Mutational Analysis of a Nanobody Against a Hymenobacter Secreted Protein

The target is a secreted protein from Hymenobacter, or possibly one domain of it. Its site combines a stretch rich in alanine and proline with several aromatic and acidic residues. All structures and binding effects described here are computed, and none is measured.

Target sequence: MLSTLILSGLLALNPFAAPQPRAPFVAASAVAASLEPCRLYGSVYLERDPSRRGFCFGAVYEEPEEAFADVLVFPESNKLFADKPGLWYFTETRDFADYVLFVSPNRGLADFSISYTKVRSFAGCRKQ

Starting nanobody: ELQLVESGGGLVQAGGSLTVSCAASGWRIRQMYAGWSRQAPGKERELVAYIDMWHHSAYEDTVKGRFTISRDNAKNTLYLQMNSLKPEDTAMYYCARQVMIDHMWQYWGQGTQVTVSG

Computed backbone of the complex, before any changes:
């Protein structure tokens, strides 16, 4: 697939180069983290402004029912306690978070879904 | 507005060292998986190193022990320190960030050429 990047006036053009896309060039890699959403932890900022989606690490859908969520999240009260999969401390500002997730209103446009649990030991990857 | 700009490439002799840099705009390097890929003539682009938000790093086998990925959060800049360079390290080096769900890496810059002679 030809990818077109439209982000900078510094890109050099030549007659054999792929067109400059609006989105980045995207490629798979054999050397990649086994990134599973349910293993995420730490401090998180939930971005709700759609115009800032491109600045986020990923997108999440807040699933009302635990049975349908990809990840069960236990909201921690302190960043120091958010030290295992599914234990998230929500920050009030982007700059203090380990990562930023956009809250998508549409599950089909989210990378994964979360539901909140009041039971700390349930946090993380769903068993079964 | 969203940019990853690579710099610091050049010509070095085999056995030498070089550091390449990637300045990020619009994103915080500390808030994503960030990495370095390279593409030699006639070959596919391959990821050689990455670092996560918790400062864990990983390396492709052929560069382990020779390359070190790091970042400076205050300067919002990613680095690749390359030591014991070999002619097969000759490539265009690209800064990359990982989209959350898959093994897909995003590239926003033109890269910086590293050429190892000898």
């Amino acid at each position: 697939m030809l990818s077109t990047l439209i982000l900078s006036g510094l890109l050099a053009l030549n007659p054999f180069a792929a067109p400059q896309p609006r989105a980045p060039f995207v490629a798979a890699s054999a050397v990649a983290a086994s990134l599973e959403p349910c293993r995420l932890y730490g401090s998180v900022y939930l971005e709700r402004d759609p115009s800032r989606r491109g600045f986020c690490f990923g997108a999440v859908y807040e699933e009302p029912e635990e049975a349908f969520a990809d990840v069960l999240v236990f909201p921690e009260s302190n960043k120091l306690f958010a030290d295992k999969p599914g234990l998230w401390y929500f920050t009030e500002t982007r700059d203090f978070a380990d990562y930023v997730l956009f809250v998508s209103p549409n599950r089909g446009l989210a990378d994964f879904s979360i539901s909140y649990t009041k039971v700390r030991s349930f946090a993380g990857c769903r068993k079964q | 507005e969203l940019q990853l700009v690579e710099s610091g490439g050049g010509l070095v002799q085999a056995g030498g060292s070089l550091t390449v840099s990637c300045a990020a705009s619009g994103w915080r390097i500390r808030q994503m998986y960030a990495g370095w890929s390279r593409q030699a003539p006639g070959k596919e682009r391959e990821l050689v190193a990455y670092i996560d938000m918790w400062h864990h790093s990983a390396y492709e086998d052929t560069v382990k022990g020779r390359f070190t990925i790091s970042r400076d959060n205050a300067k919002n800049t990613l680095y690749l320190q390359m030591n014991s360079l070999k002619p097969e390290d000759t490539a265009m080096y690209y800064c990359a960030r990982q989209v959350m769900i898959d093994h897909m890496w995003q590239y926003w810059g033109q890269g910086t050429q590293v050429t190892v002679s000898g």

Residues are numbered sequentially along each chain, not by an antibody scheme. Each mutant derives from the working design, the best so far, and is compared with it.

1. The R30F/Y50R/H103Y mutant is predicted to bind far more loosely than the starting design. Binder Arg30, Tyr50 and His103 originally hydrogen-bond to the target backbone at Ala97, Ala33 and Ser29, respectively. The mutant has no reliable modelled placement, so its new contacts are unknown.

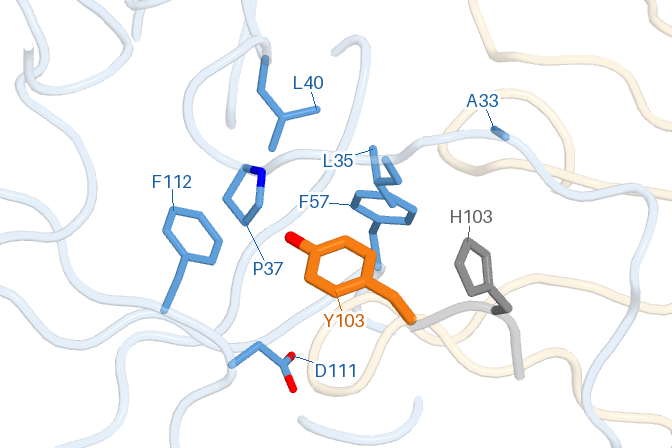
H103Y is overlaid on the earlier pose (old side chain gray, new orange) near target Leu35, Pro37 and Phe57 (blue). Throughout, dashed lines are the polar contacts of just the one model drawn; the discussion ignores those that don't recur across predictions.

2. Against the target, R28T/Q98K/W105L is predicted to perform far worse than the working design. Threonine cannot keep the salt bridge from binder Arg28 to target Asp95, while leucine may unsettle the backbone pairing of binder Trp105 with target Ala27. No dependable complex emerges to separate these effects from that of Q98K.

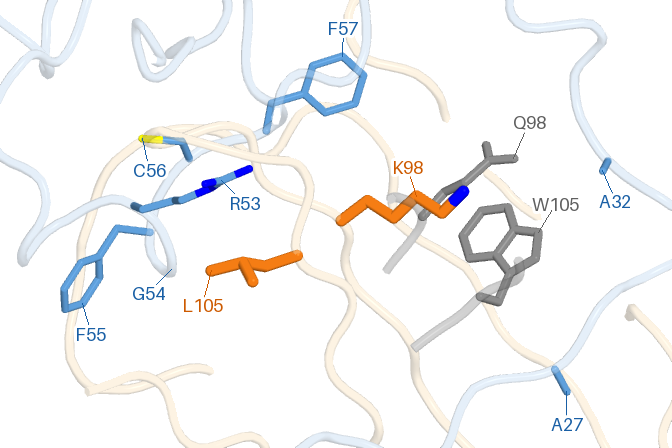
Q98K and W105L are overlaid on the earlier pose near target Ala27, Ala32 and Phe57.

3. Should R30Y/M32F/Y50W be adopted, the target is expected to be held far more weakly. Binder Met32 only grazes target Phe57, whereas binder Arg30 and Tyr50 both bond to target backbone. Disturbing those bonds may be costly, but the mutant's position is uncertain and no mutation can be blamed alone.

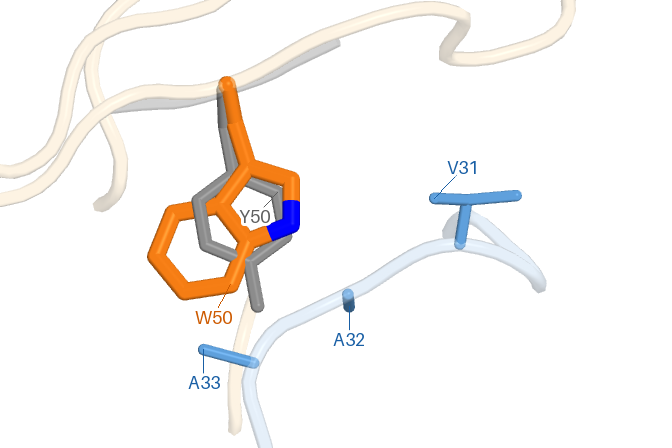
Y50W is overlaid on the earlier pose beside target Val31, Ala32 and Ala33.

4. The M104F/Y107R form performs far worse in the prediction. Binder Met104 lies against target Val26, Ala27 and Ala28, and binder Tyr107 meets target Phe25 through packing and a backbone bond. A rigid ring and a new charge may suit this nonpolar stretch poorly, although the new arrangement is unresolved.

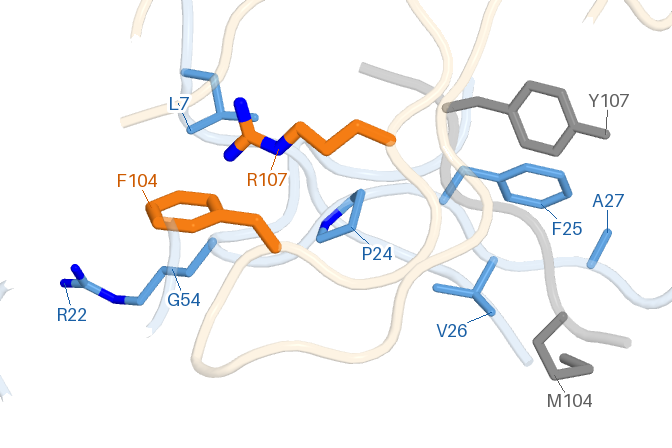
M104F and Y107R are overlaid on the earlier pose along target Pro24 to Ala27.

5. With R28T/Q31D/W54D, modelled binding is far looser. Beforehand, binder Gln31 bonds to the backbone of target Arg94 and Ala97, and binder Trp54 rests on target Leu40, Tyr41 and Tyr99. The mutant cannot be placed reliably, perhaps because it loses that ring and the Arg28 salt bridge while bringing negative charge near target Asp98.

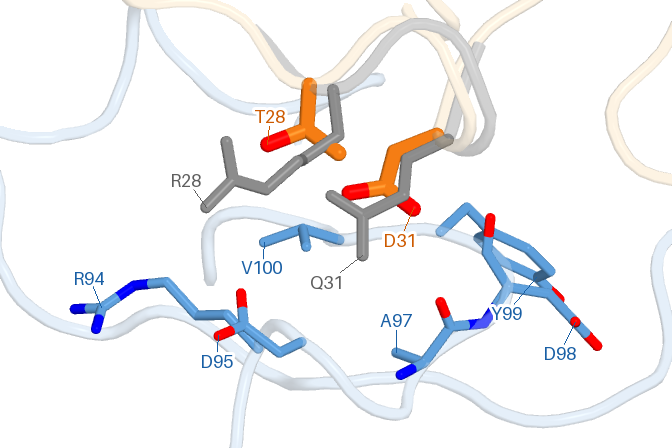
Q31D and R28T are overlaid on the earlier pose near target Arg94, Asp95 and Asp98.

6. The M32Y/H103R variant is predicted to perform better and becomes the working design. Where methionine made scant contact, binder Tyr32 packs against target Cys56 and Phe57 and bonds to the backbone of Phe55. Binder Arg103 gives up histidine's contacts with target Ser29 and Ala32 and only brushes Ala33. Elsewhere, binder Met53 gains target Asp98 and binder Tyr50 loses target Ala32. The aromatic packing plausibly helps, but neither mutation is tested alone.

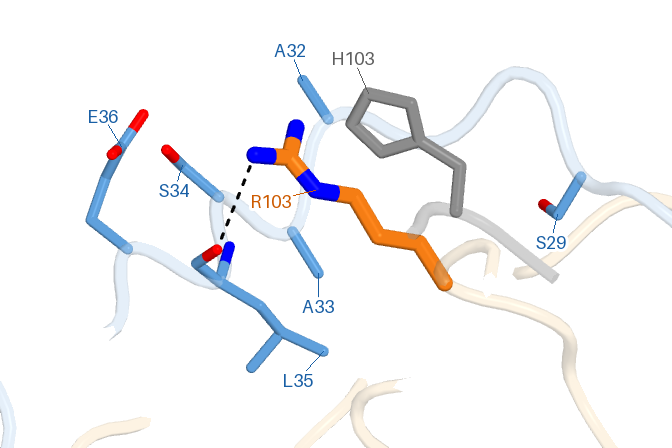
H103R is shown with target Ser29, Ala33, Leu35 and Glu36.

7. Should R30S/W54D be adopted, the predicted hold is far weaker. Binder Arg30, though close to target Lys79, now forms a salt bridge with Asp98, and binder Trp54 adds a bond to the backbone of target Tyr41. Short polar replacements probably cannot supply that reach or packing, and no credible complex results.

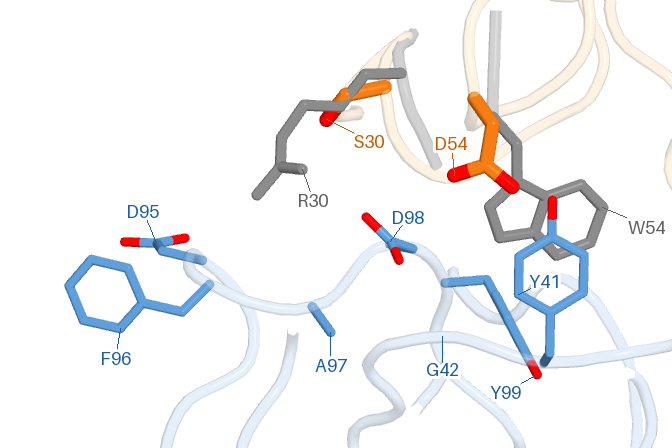
W54D and R30S are overlaid on the earlier pose near target Tyr41, Asp98 and Tyr99.

8. Against the target, the R30S/M100G form is computed to perform far worse. Binder Met100 sits among target Pro37, Phe57, Gly58, Asp111 and Phe112, pairing backbones with Phe57. Glycine would presumably empty this pocket while serine forfeits the salt bridge to target Asp98, but the mutant's geometry is undetermined.

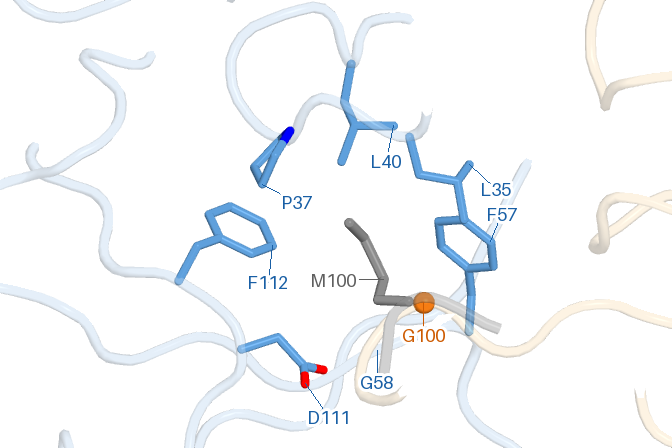
M100G is overlaid on the earlier pose among target Pro37, Phe57 and Phe112.

9. The Y50K/V99D mutant is predicted to bind far more loosely. Binder Tyr50 covers target Val31 and Ala33, and binder Val99 lightly contacts target Leu35, Cys56 and Phe57. No trustworthy placement is found, possibly because both mutations put charges into nonpolar surroundings.

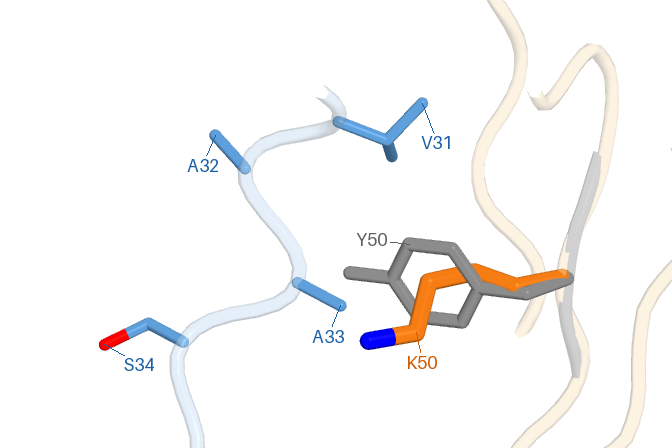
Y50K is overlaid on the earlier pose beside target Val31 and Ala33.

10. The Y32L/Y107F variant is expected to perform far worse than the working design. Leucine removes the ring lying on target Cys56 and Phe57, while phenylalanine keeps a ring for target Phe25 but lacks the hydroxyl. Either loss could matter, and the new contacts cannot be assigned.

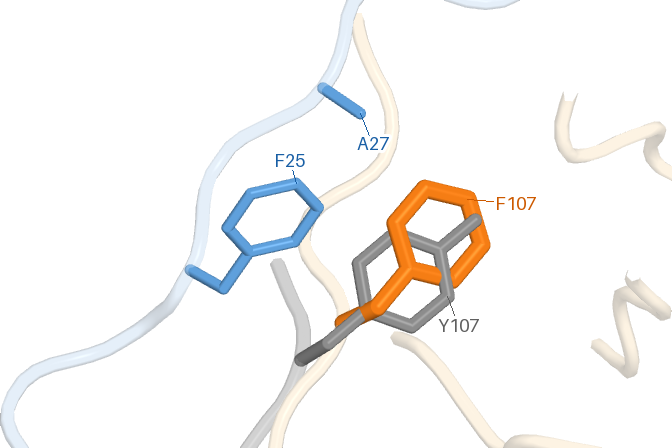
Y107F is overlaid on the earlier pose near target Phe25 and Ala27.

11. With G26R/Y32F/I101V adopted, the target is predicted to be held more tightly, and all three mutations are carried forward. Binder Phe32 retains the packing on target Cys56 and Phe57 without the bond to Phe55, suggesting that the ring matters more than the hydroxyl. Binder Arg26 only skims target Pro19 and Phe55, and binder Val101, like the isoleucine just before it, scarcely reaches target Asp111. Binder Leu2 and Met53 lose their packing with target Phe55 and Asp98, respectively. These contacts do not explain the gain.

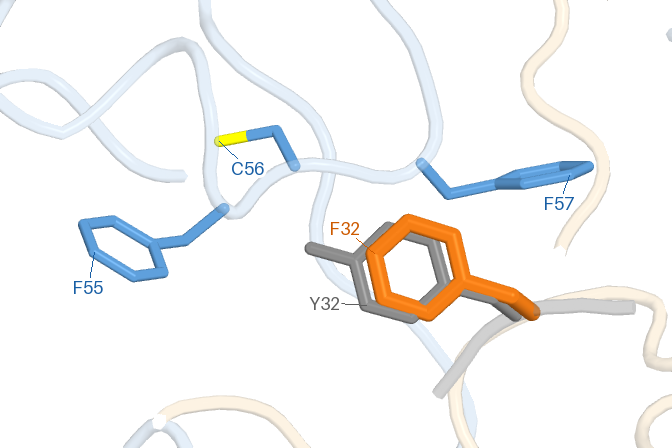
Y32F is shown with target Phe55, Cys56 and Phe57.

12. The W54I/Q98V form is modelled as far worse than the new working design. Binder Gln98 makes only marginal contact, whereas binder Trp54 spans target Leu40, Tyr41 and Tyr99. Isoleucine may be too small to cover that surface, though the mutant's placement is uncertain and Q98V may contribute.

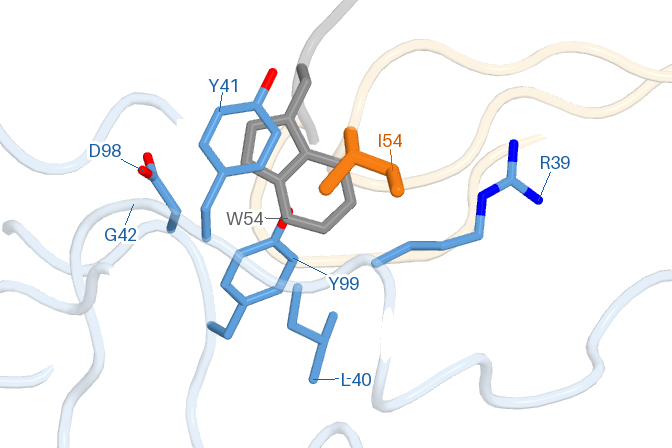
W54I is shown with target Leu40, Tyr41 and Tyr99.

13. With H56L/V99I/M100Y, predicted binding is far looser. Binder His56 and Val99 hardly engage the target, but Met100 occupies the pocket around target Phe57 and Phe112. A rigid tyrosine may fit less readily than flexible methionine, an inference with no dependable structure to check it.

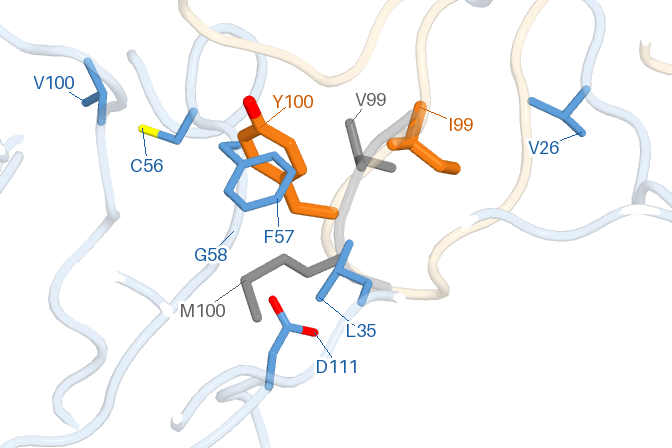
M100Y and V99I are overlaid on the earlier pose near target Leu35, Phe57 and Asp111.

14. Against the target, Q31L/R103S is predicted to perform far worse. In the working design, binder Arg103 now forms a salt bridge with target Glu36 and bonds to the backbone of Leu35. Serine would lose that bridge, and leucine cannot reproduce glutamine's hydrogen bonds to target Arg94 and Ala97. The resulting interface is unresolved.

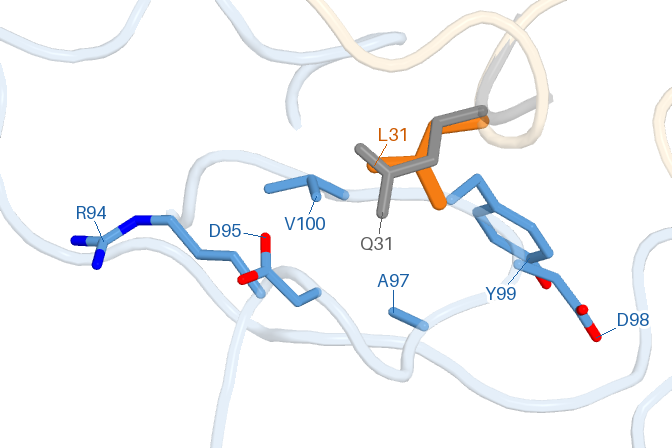
Q31L is overlaid on the earlier pose near target Arg94, Ala97 and Tyr99.

15. Should Q31L/Q106L be adopted, the expected hold is again far weaker. Binder Gln106 originally rests on target Pro24, and the mutant has no convincing placement. A second loss involving Q31L points toward the bonds from binder Gln31 to the target backbone, without isolating them.

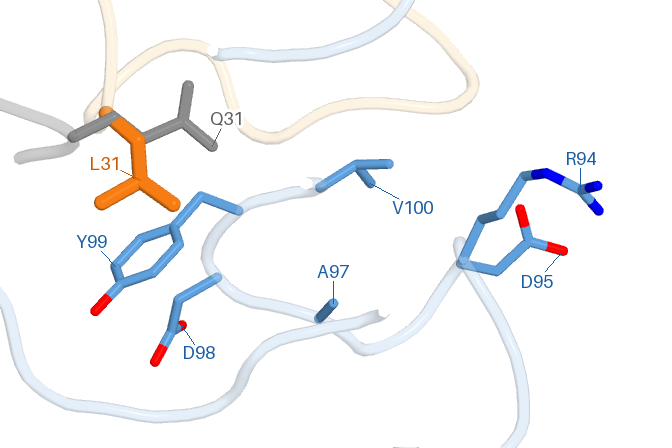
Q31L is shown with target Arg94, Ala97 and Asp98.

16. The W54I/V101N form is computed to perform far worse. Binder Val101 is peripheral, near target Asp111, so losing tryptophan's packing and its bond to target Tyr41 seems the likelier cause. The new contacts are uncertain, and an effect of asparagine cannot be excluded.

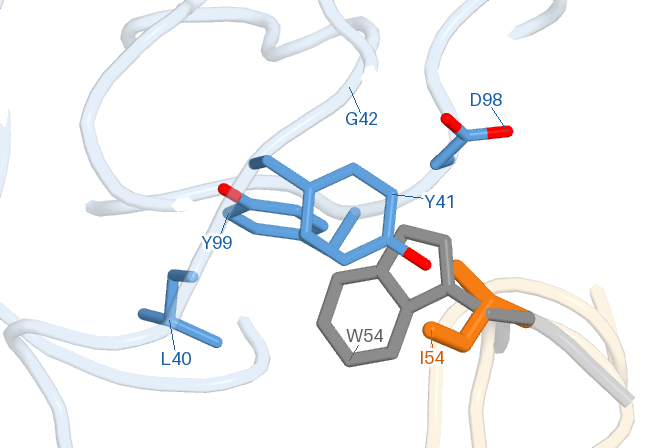
W54I is overlaid on the earlier pose near target Leu40, Tyr41 and Tyr99.

The best design is mutant 11, which carries G26R/M32F/I101V/H103R relative to the start. It is predicted to bind far better than the starting nanobody, and its interface is modelled with confidence.

Final sequence: ELQLVESGGGLVQAGGSLTVSCAASRWRIRQFYAGWSRQAPGKERELVAYIDMWHHSAYEDTVKGRFTISRDNAKNTLYLQMNSLKPEDTAMYYCARQVMVDRMWQYWGQGTQVTVSG

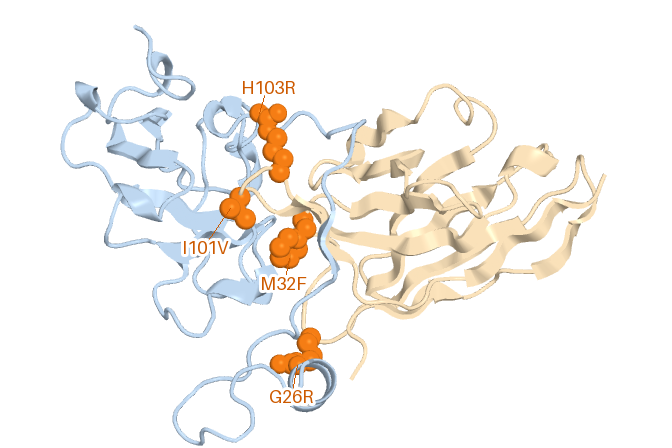
The final complex shows the target in pale blue and the binder in pale orange, with side chains that differ from the start as orange spheres.

The predictions favor a binder with three hydrophobic anchors: an aromatic ring at position 32 against target Cys56 and Phe57, tryptophan at 54 across target Leu40, Tyr41 and Tyr99, and methionine at 100 among target Pro37, Phe57 and Phe112. Around these, they favor glutamine at 31 to bond with target backbone, and arginines at 30 and 103 facing target Asp98 and Glu36. Binder Trp105 and Tyr107 pair backbones with target Ala27 and Phe25, while binder Tyr33 and Tyr50 cover target Ala33.

Because every mutant combines mutations, these preferences remain inferences. On that basis, the predictions favor designs that avoid shrinking the anchors, removing the polar side chains around them, or placing charge against the target's nonpolar surfaces at binder positions 50, 54, 99 and 107.